Substitutions in an antibody Fv against a helix-turn-helix protein

The target was a helix-turn-helix domain-containing protein from Bacteroidota.

Target sequence: MHLRIKEVIKLYGTSQKEVSKKTGISEQMISYYNSGDKQPPLSKLRLIAETIGCEMTELFSVGDKYSHFYDDKTGEWLGIRKK

Starting Fv, numbered sequentially along each chain: VH: EVQLQESGPSLVKPSQTLSLTCSVTGDSITSRRWSWIRKFPGNKLEYMGYIAGIGRAWYHPSLKSRISITRDTSKNQYYLQLNSVTTEDTATYYCARDDGDYWGQGTSVTVSS VL: DIVLTQSPATLSVTPGDSVSLSCRASQSISSLLHWYQQKSHESPRLLIKYASERVSGIPSRFSGSGSGTDFTLSINSVETEDFGMYFCQQARIFPYTFGGGTKLEIK

Here is the predicted structure of the unmutated complex.
Amino acid sequence: MHLRIKEVIKLYGTSQKEVSKKTGISEQMISYYNSGDKQPPLSKLRLIAETIGCEMTELFSVGDKYSHFYDDKTGEWLGIRKK
Amino acid sequence: EVQLQESGPSLVKPSQTLSLTCSVTGDSITSRRWSWIRKFPGNKLEYMGYIAGIGRAWYHPSLKSRISITRDTSKNQYYLQLNSVTTEDTATYYCARDDGDYWGQGTSVTVSS
Amino acid sequence: DIVLTQSPATLSVTPGDSVSLSCRASQSISSLLHWYQQKSHESPRLLIKYASERVSGIPSRFSGSGSGTDFTLSINSVETEDFGMYFCQQARIFPYTFGGGTKLEIK
Repeated sequence: MHLRIKEVIKLYGTSQKEVSKKTGISEQMISYYNSGDKQPPLSKLRLIAETIGCEMTELFSVGDKYSHFYDDKTGEWLGIRKK
Repeated sequence: EVQLQESGPSLVKPSQTLSLTCSVTGDSITSRRWSWIRKFPGNKLEYMGYIAGIGRAWYHPSLKSRISITRDTSKNQYYLQLNSVTTEDTATYYCARDDGDYWGQGTSVTVSS
Repeated sequence: DIVLTQSPATLSVTPGDSVSLSCRASQSISSLLHWYQQKSHESPRLLIKYASERVSGIPSRFSGSGSGTDFTLSINSVETEDFGMYFCQQARIFPYTFGGGTKLEIK
């Protein structure tokens, strides 16, 4: 199972290096979590989300039937909705 | 290549709203973070806040009640509004990308009657 | 807010001297500290990211070190274009904060 950590990093205006330095999780491990080559404990995924300033559920890939929705004006995450 | 340029009034009266524009060329404001930073007389710098590429903004807590940072992606511009200004808001205002890898030239704003 | 204390406030040197500028944080910021130069009538210029990573295009005479609370910007063999203000900035905990600056001036 892969995640959208790298995409959310870009959306929130931070960097993988900044997240790595703040969390203590190596950039290589963040890449493994993102690609699904390794699975993070929920505690580390929560730490990554808190560091970015997003919801932990924002980091989930949701497949082709659903999408993440953001408020057009405020950029607030509205959730996951059926396409 | 990447360029940022501030524009807006150089003089604002107390209690009015300061409104500034940052025009960005050479990069899209739909990614990275885009900040407003000001330099007071006496060389003190303050990180006022930023807007992320998604359009969400973060503000210095001391300014939160009177600051707004917004954007227009079709113009590739982002904006600062600072309400209810006082003479203590007199500063040079800068827009900057990310952690300041690119800065605008700065615009001097005086708050005076 | 995290307070950054820069010392000395002013450093008077002759071109060719080597100098060290100090930045101390009120609490640990890991390595999330940046250094800027600002000359008169210019915008700030990013020199060093993350305590020690020199930005592309910055001369090799500039270097940064430190972690936690104590950070140093070193300039080997100061050149005439190096005179101006130097600021540190922490990027660990929002609101990000700047130090008060060190003025590097010609003796």

Every structure and binding outcome described here was computed, not measured.

1. The first round combined VH G53M, VH I54W and VL E53W. Under these substitutions, predicted affinity fell far below that of the starting design, which remained the baseline. In CDR-H2, VH G53 had grazed target L11 and VH I54 had rested on target L11 and Y70. In CDR-L2, VL E53 had formed a salt bridge with target K17. The variant could not be placed reliably, and crowding could not be separated from the lost charge as a cause.

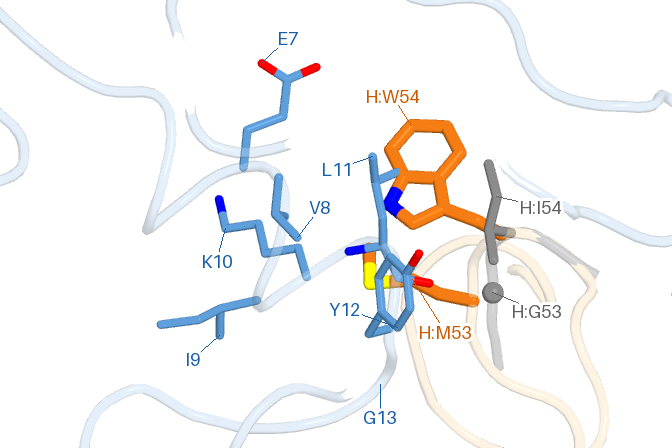
VH I54W and G53M overlaid on the earlier pose near target L11, Y12 and G13, with old side chains gray, new ones orange and target residues blue. These views use one predicted model apiece and draw its polar contacts as dashes; the description keeps to bonds found in a majority of the models.

2. In the VH R56I variant, modelled recognition of the target was much poorer. This CDR-H2 arginine had lain against target Y12, G75 and E76, forming a salt bridge with the last. Isoleucine gave no dependable binding geometry, plausibly because a short, branched hydrocarbon supplies neither the reach nor the charge. The baseline was kept.

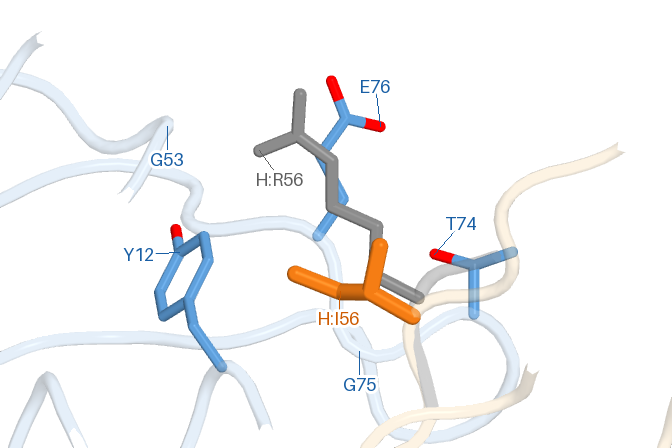
VH R56I beside target Y12, G75 and E76.

3. VH R33Q improved predicted binding relative to the baseline. In CDR-H1, the arginine had touched target G13, hydrogen-bonded to its backbone and paired with target E18. Glutamine gave up the salt bridge, stayed against G13 and bonded to the backbone of target Y12 instead. CDR-H2 gained contacts too: VH G53 made a backbone-to-backbone hydrogen bond with target Y12, VH I54 packed against that tyrosine, and VH R56 bonded to the backbone of target G53 while leaving target G75. The smaller amide may have let both loops settle more snugly. This variant became the baseline.

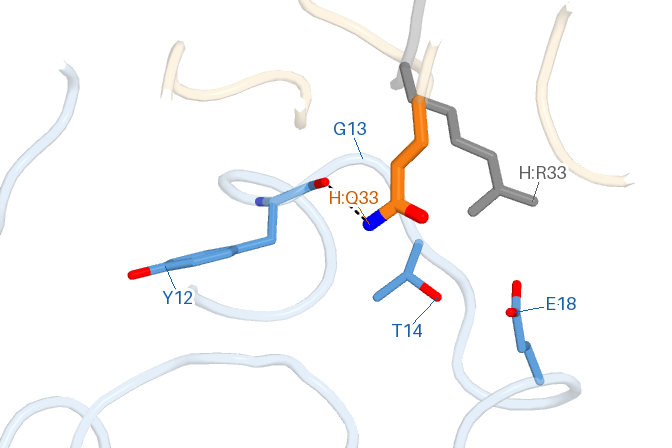
VH R33Q beside target Y12, G13, T14 and E18.

4. Under VH W58I, VL E53L and VL Y96R, computed affinity dropped steeply. VH W58 in CDR-H2 had covered target Y12 and G53, VL E53 had paired with target K17 and K21, and VL Y96 in CDR-L3 had hydrogen-bonded to target K22. No credible complex emerged. Removing an acid and adding a base near three lysines was probably unfavorable, though the lost tryptophan could have mattered as much. None was carried forward.

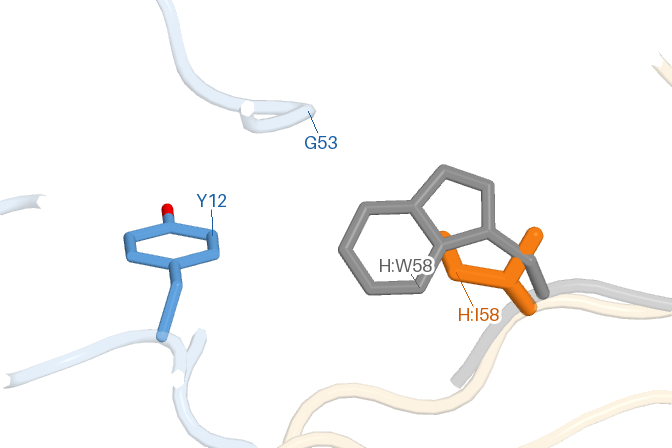
VH W58I overlaid on the earlier pose, with target Y12 and G53.

5. In the VH D99F variant, predicted recognition was essentially intact. Neither aspartate nor phenylalanine at this CDR-H3 position held a steady contact with the target, which fit the indifference to so different a side chain. VH G53 lost its backbone bond to target Y12 and VH I54 its packing there, without evident net cost. The baseline retained VH D99.

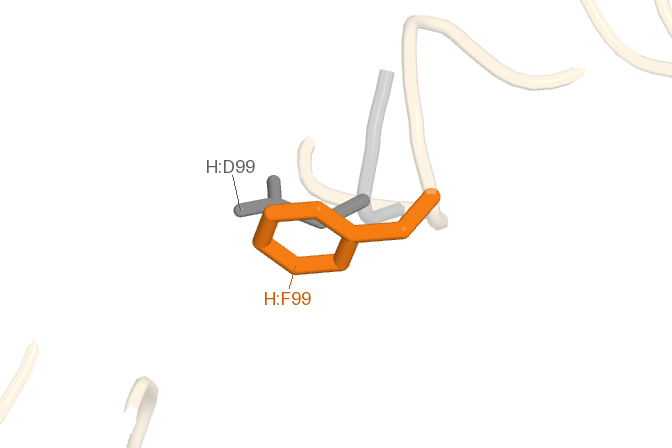
VH D99F, with no target residue near enough to draw.

6. What VH A52L did to modelled binding was reduce it sharply. This CDR-H2 alanine had sat against target Y12, and with leucine the Fv found no reliable placement. The likely reading was that the space beside the tyrosine held a methyl group but not three more carbons. Alanine stayed.

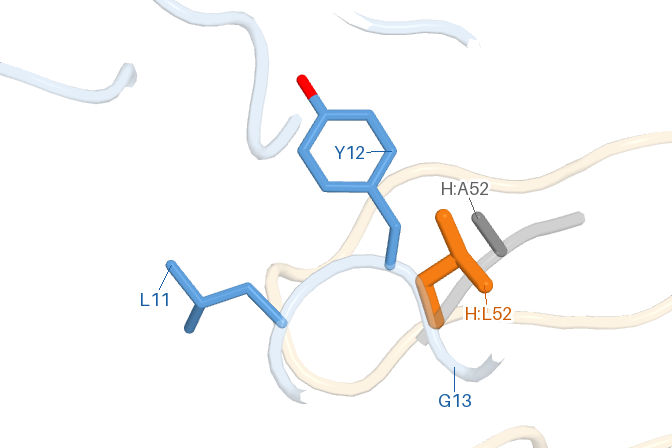
VH A52L beside target L11, Y12 and G13.

7. Under VH G53Y, expected affinity went down by a wide margin. The glycine's backbone had hydrogen-bonded to that of target Y12, an arrangement that brings two main chains close together. An aromatic ring probably obstructed this approach, although the variant's pose was too uncertain to show it. The baseline was unchanged.

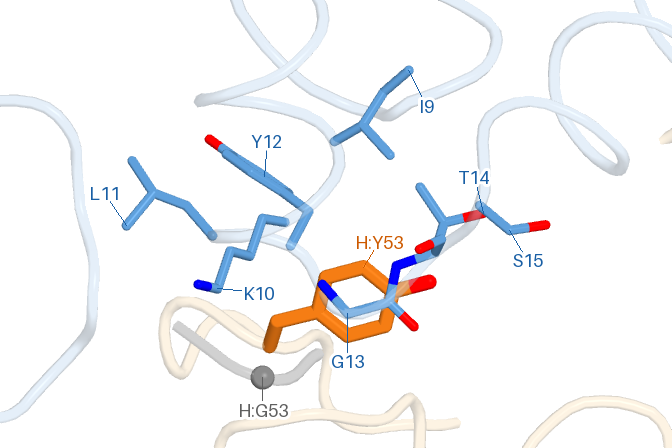
VH G53Y overlaid on the earlier pose, along target I9 through S15.

8. In the variant with VH R32S, VL Y50E and VL E53Y, predicted recognition was far poorer. VH R32 in CDR-H1 had only brushed target G13, whereas both CDR-L2 residues had engaged target K17 and K21, VL Y50 by packing and VL E53 by salt bridges. No convincing pose remained. Exchanging ring and acid preserved the loop's net charge, so their placement may have mattered, but the VH change could not be excluded. All three were dropped.

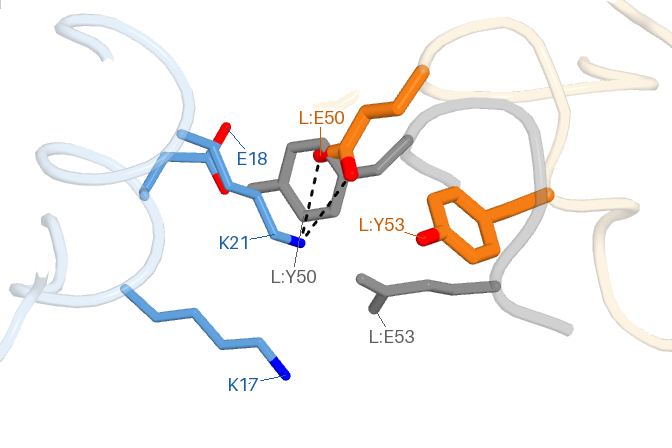
VL Y50E and E53Y beside target K17, E18 and K21.

9. Relative to the baseline, VH G53A improved computed binding. Alanine kept the backbone hydrogen bond to target Y12 and added packing against that residue, while neighboring VH I54 picked up target G75. A single methyl apparently fit where tyrosine had not, and it may also have steadied the loop, since alanine is less flexible than glycine. The new baseline carried VH R33Q and G53A.

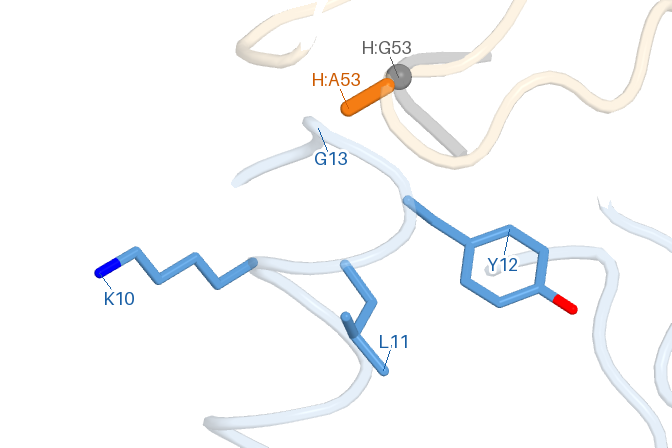
VH G53A beside target K10, L11, Y12 and G13.

10. Under VL L32Y, Y50V and Y96F, predicted affinity fell heavily. VL L32 in CDR-L1 had lain against target K21 and K22. VL Y50 had contacted target K17 and K21 and hydrogen-bonded to target E18, and VL Y96 had bonded to target K22. The variant had no trustworthy pose. Losing two hydroxyls was one possible cause and reshaping the surface against the lysines another. The baseline stood.

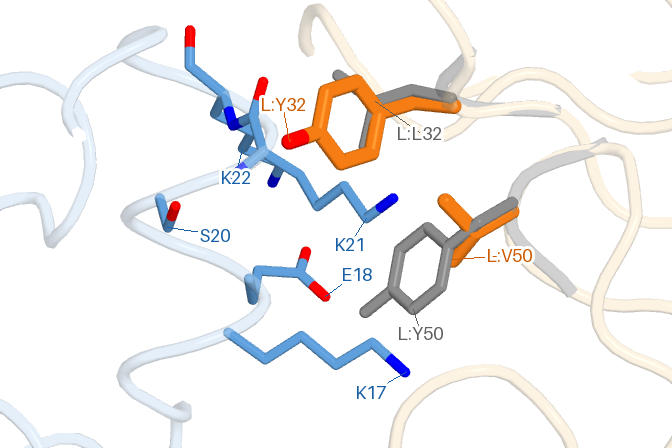
VL L32Y and Y50V overlaid on the earlier pose, near target K17, E18, K21 and K22.

11. In the variant with VH R56K, W58F and D99F, modelled recognition was better. Lysine preserved the hydrogen bonds to the backbones of target G53 and T74 and added packing on target Y12. It still touched target E76, though without the salt bridge. VH F58 covered target Y12 and G53 as tryptophan had. VH F99 made no stable contact but removed an acid that, in this baseline, lay near target E18. That may have eased repulsion, although the same substitution had been neutral in round 5. Meanwhile VL Y50 and E53 both let go of target K17. No single substitution could be credited, and all three entered the baseline.

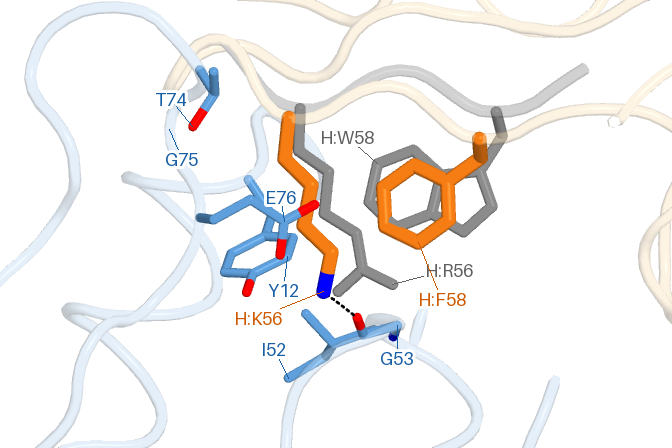
VH R56K and W58F beside target Y12, G53, T74 and E76.

12. VH K56Q greatly reduced predicted binding. Glutamine kept only the main-chain bond to target T74, losing the packing on target Y12 and E76 and the bond to target G53. VH A53 also lost its bond to target Y12, and VH F58 its contact with target G53. Together with round 2, this suggested a need for a long, positively charged side chain, as polarity alone did not suffice. Lysine was retained.

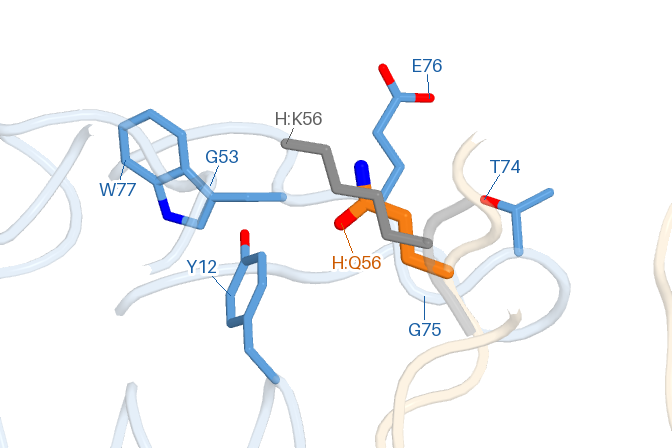
VH K56Q beside target Y12, G53, T74 and E76.

13. Under VH D98F, computed affinity went down. The CDR-H3 aspartate had scarcely reached target G13. Phenylalanine packed against target T14 and E18, and VL Y50 and E53 regained target K17, but the backbone bond between VH A53 and target Y12 disappeared. The ring may have shifted the Fv, gaining contacts at the expense of a more valuable one. The substitution was not kept.

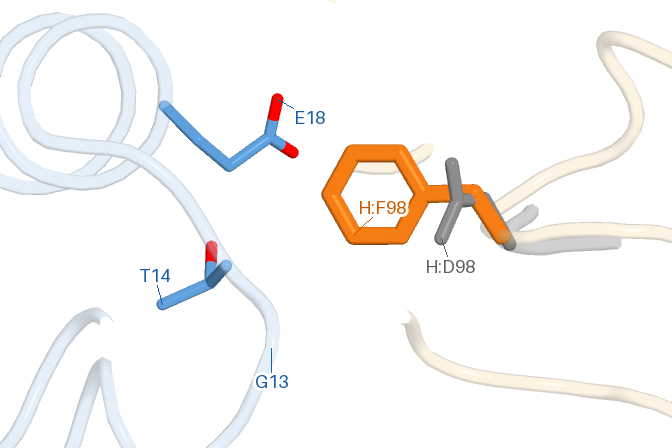
VH D98F beside target G13, T14 and E18.

14. In the VH A53V variant, predicted recognition was much poorer. Valine touched target L11, Y12 and G13 but lacked alanine's backbone hydrogen bond to Y12. Its branched side chain probably held the main chains apart, a size limit consistent with tyrosine in round 7 and with methionine in the combined change of round 1. The baseline kept alanine.

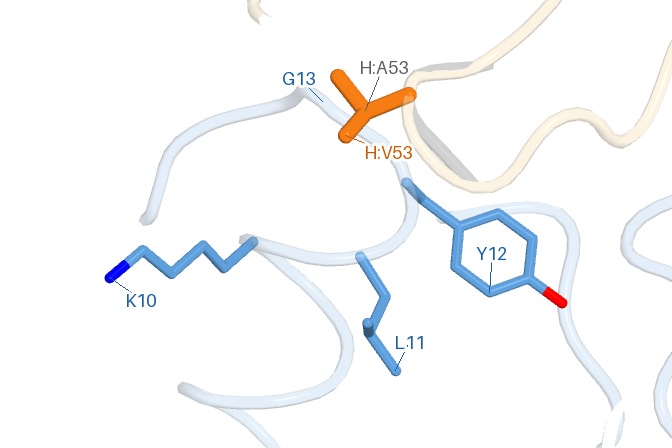
VH A53V beside target K10, L11, Y12 and G13.

15. What VH I54M, G55Y and F58L together did to modelled binding was reduce it severely. VH I54 had made a backbone bond with target L11 and packed against target L11, Y70 and G75. VH G55 had skimmed target T74 and G75, and VH F58 had covered target Y12 and G53. With no reliable pose, the cause stayed open among altered packing, bulk in place of glycine and a lost aromatic ring. The baseline held.

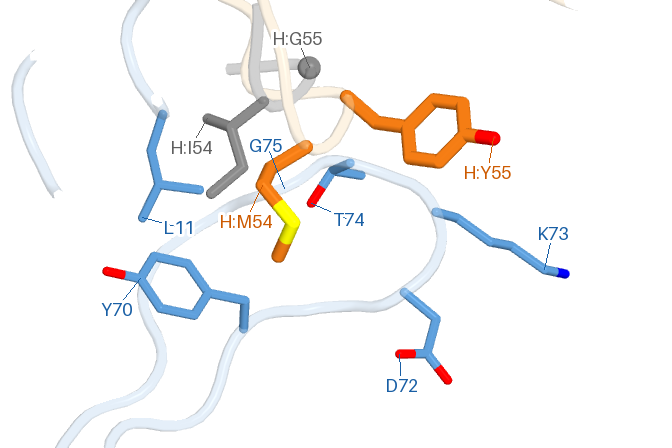
VH I54M and G55Y beside target L11, Y70, T74 and G75.

The best design overall came from round 11. It carried VH R33Q, G53A, R56K, W58F and D99F, had a confidently modelled interface, and was predicted to bind far better than the starting Fv.

Final sequence: VH: EVQLQESGPSLVKPSQTLSLTCSVTGDSITSRQWSWIRKFPGNKLEYMGYIAAIGKAFYHPSLKSRISITRDTSKNQYYLQLNSVTTEDTATYYCARDFGDYWGQGTSVTVSS VL: DIVLTQSPATLSVTPGDSVSLSCRASQSISSLLHWYQQKSHESPRLLIKYASERVSGIPSRFSGSGSGTDFTLSINSVETEDFGMYFCQQARIFPYTFGGGTKLEIK

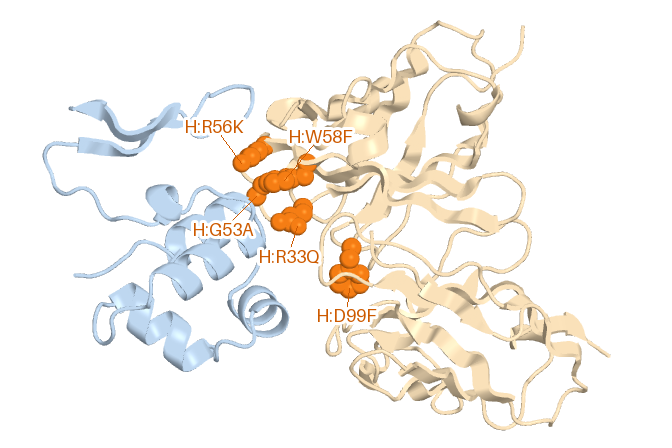
The whole final complex, with the target pale blue, the Fv pale orange and side chains that differ from the start as orange spheres.

The predictions favored a binder that fit closely around target L11, Y12 and G13, with backbone hydrogen bonds from VH A53 and I54 and a further bond from glutamine at VH 33. Small side chains suited VH 52 and 53, alanine being the best tried at each. VH 56 favored a long cation, lysine or arginine, near target E76. The better designs also kept a hydrophobic isoleucine at VH 54, an aromatic ring at VH 58, and VL L32, Y50 and Y96 against target E18, K21 and K22, although these positions were changed only in combinations. The salt bridges to target K17, E18 and E76 were each lost in a design that improved. The predictions disfavored bulk at VH 52 or 53, a neutral residue at VH 56, and extra packing gained at the cost of the backbone bond to target Y12.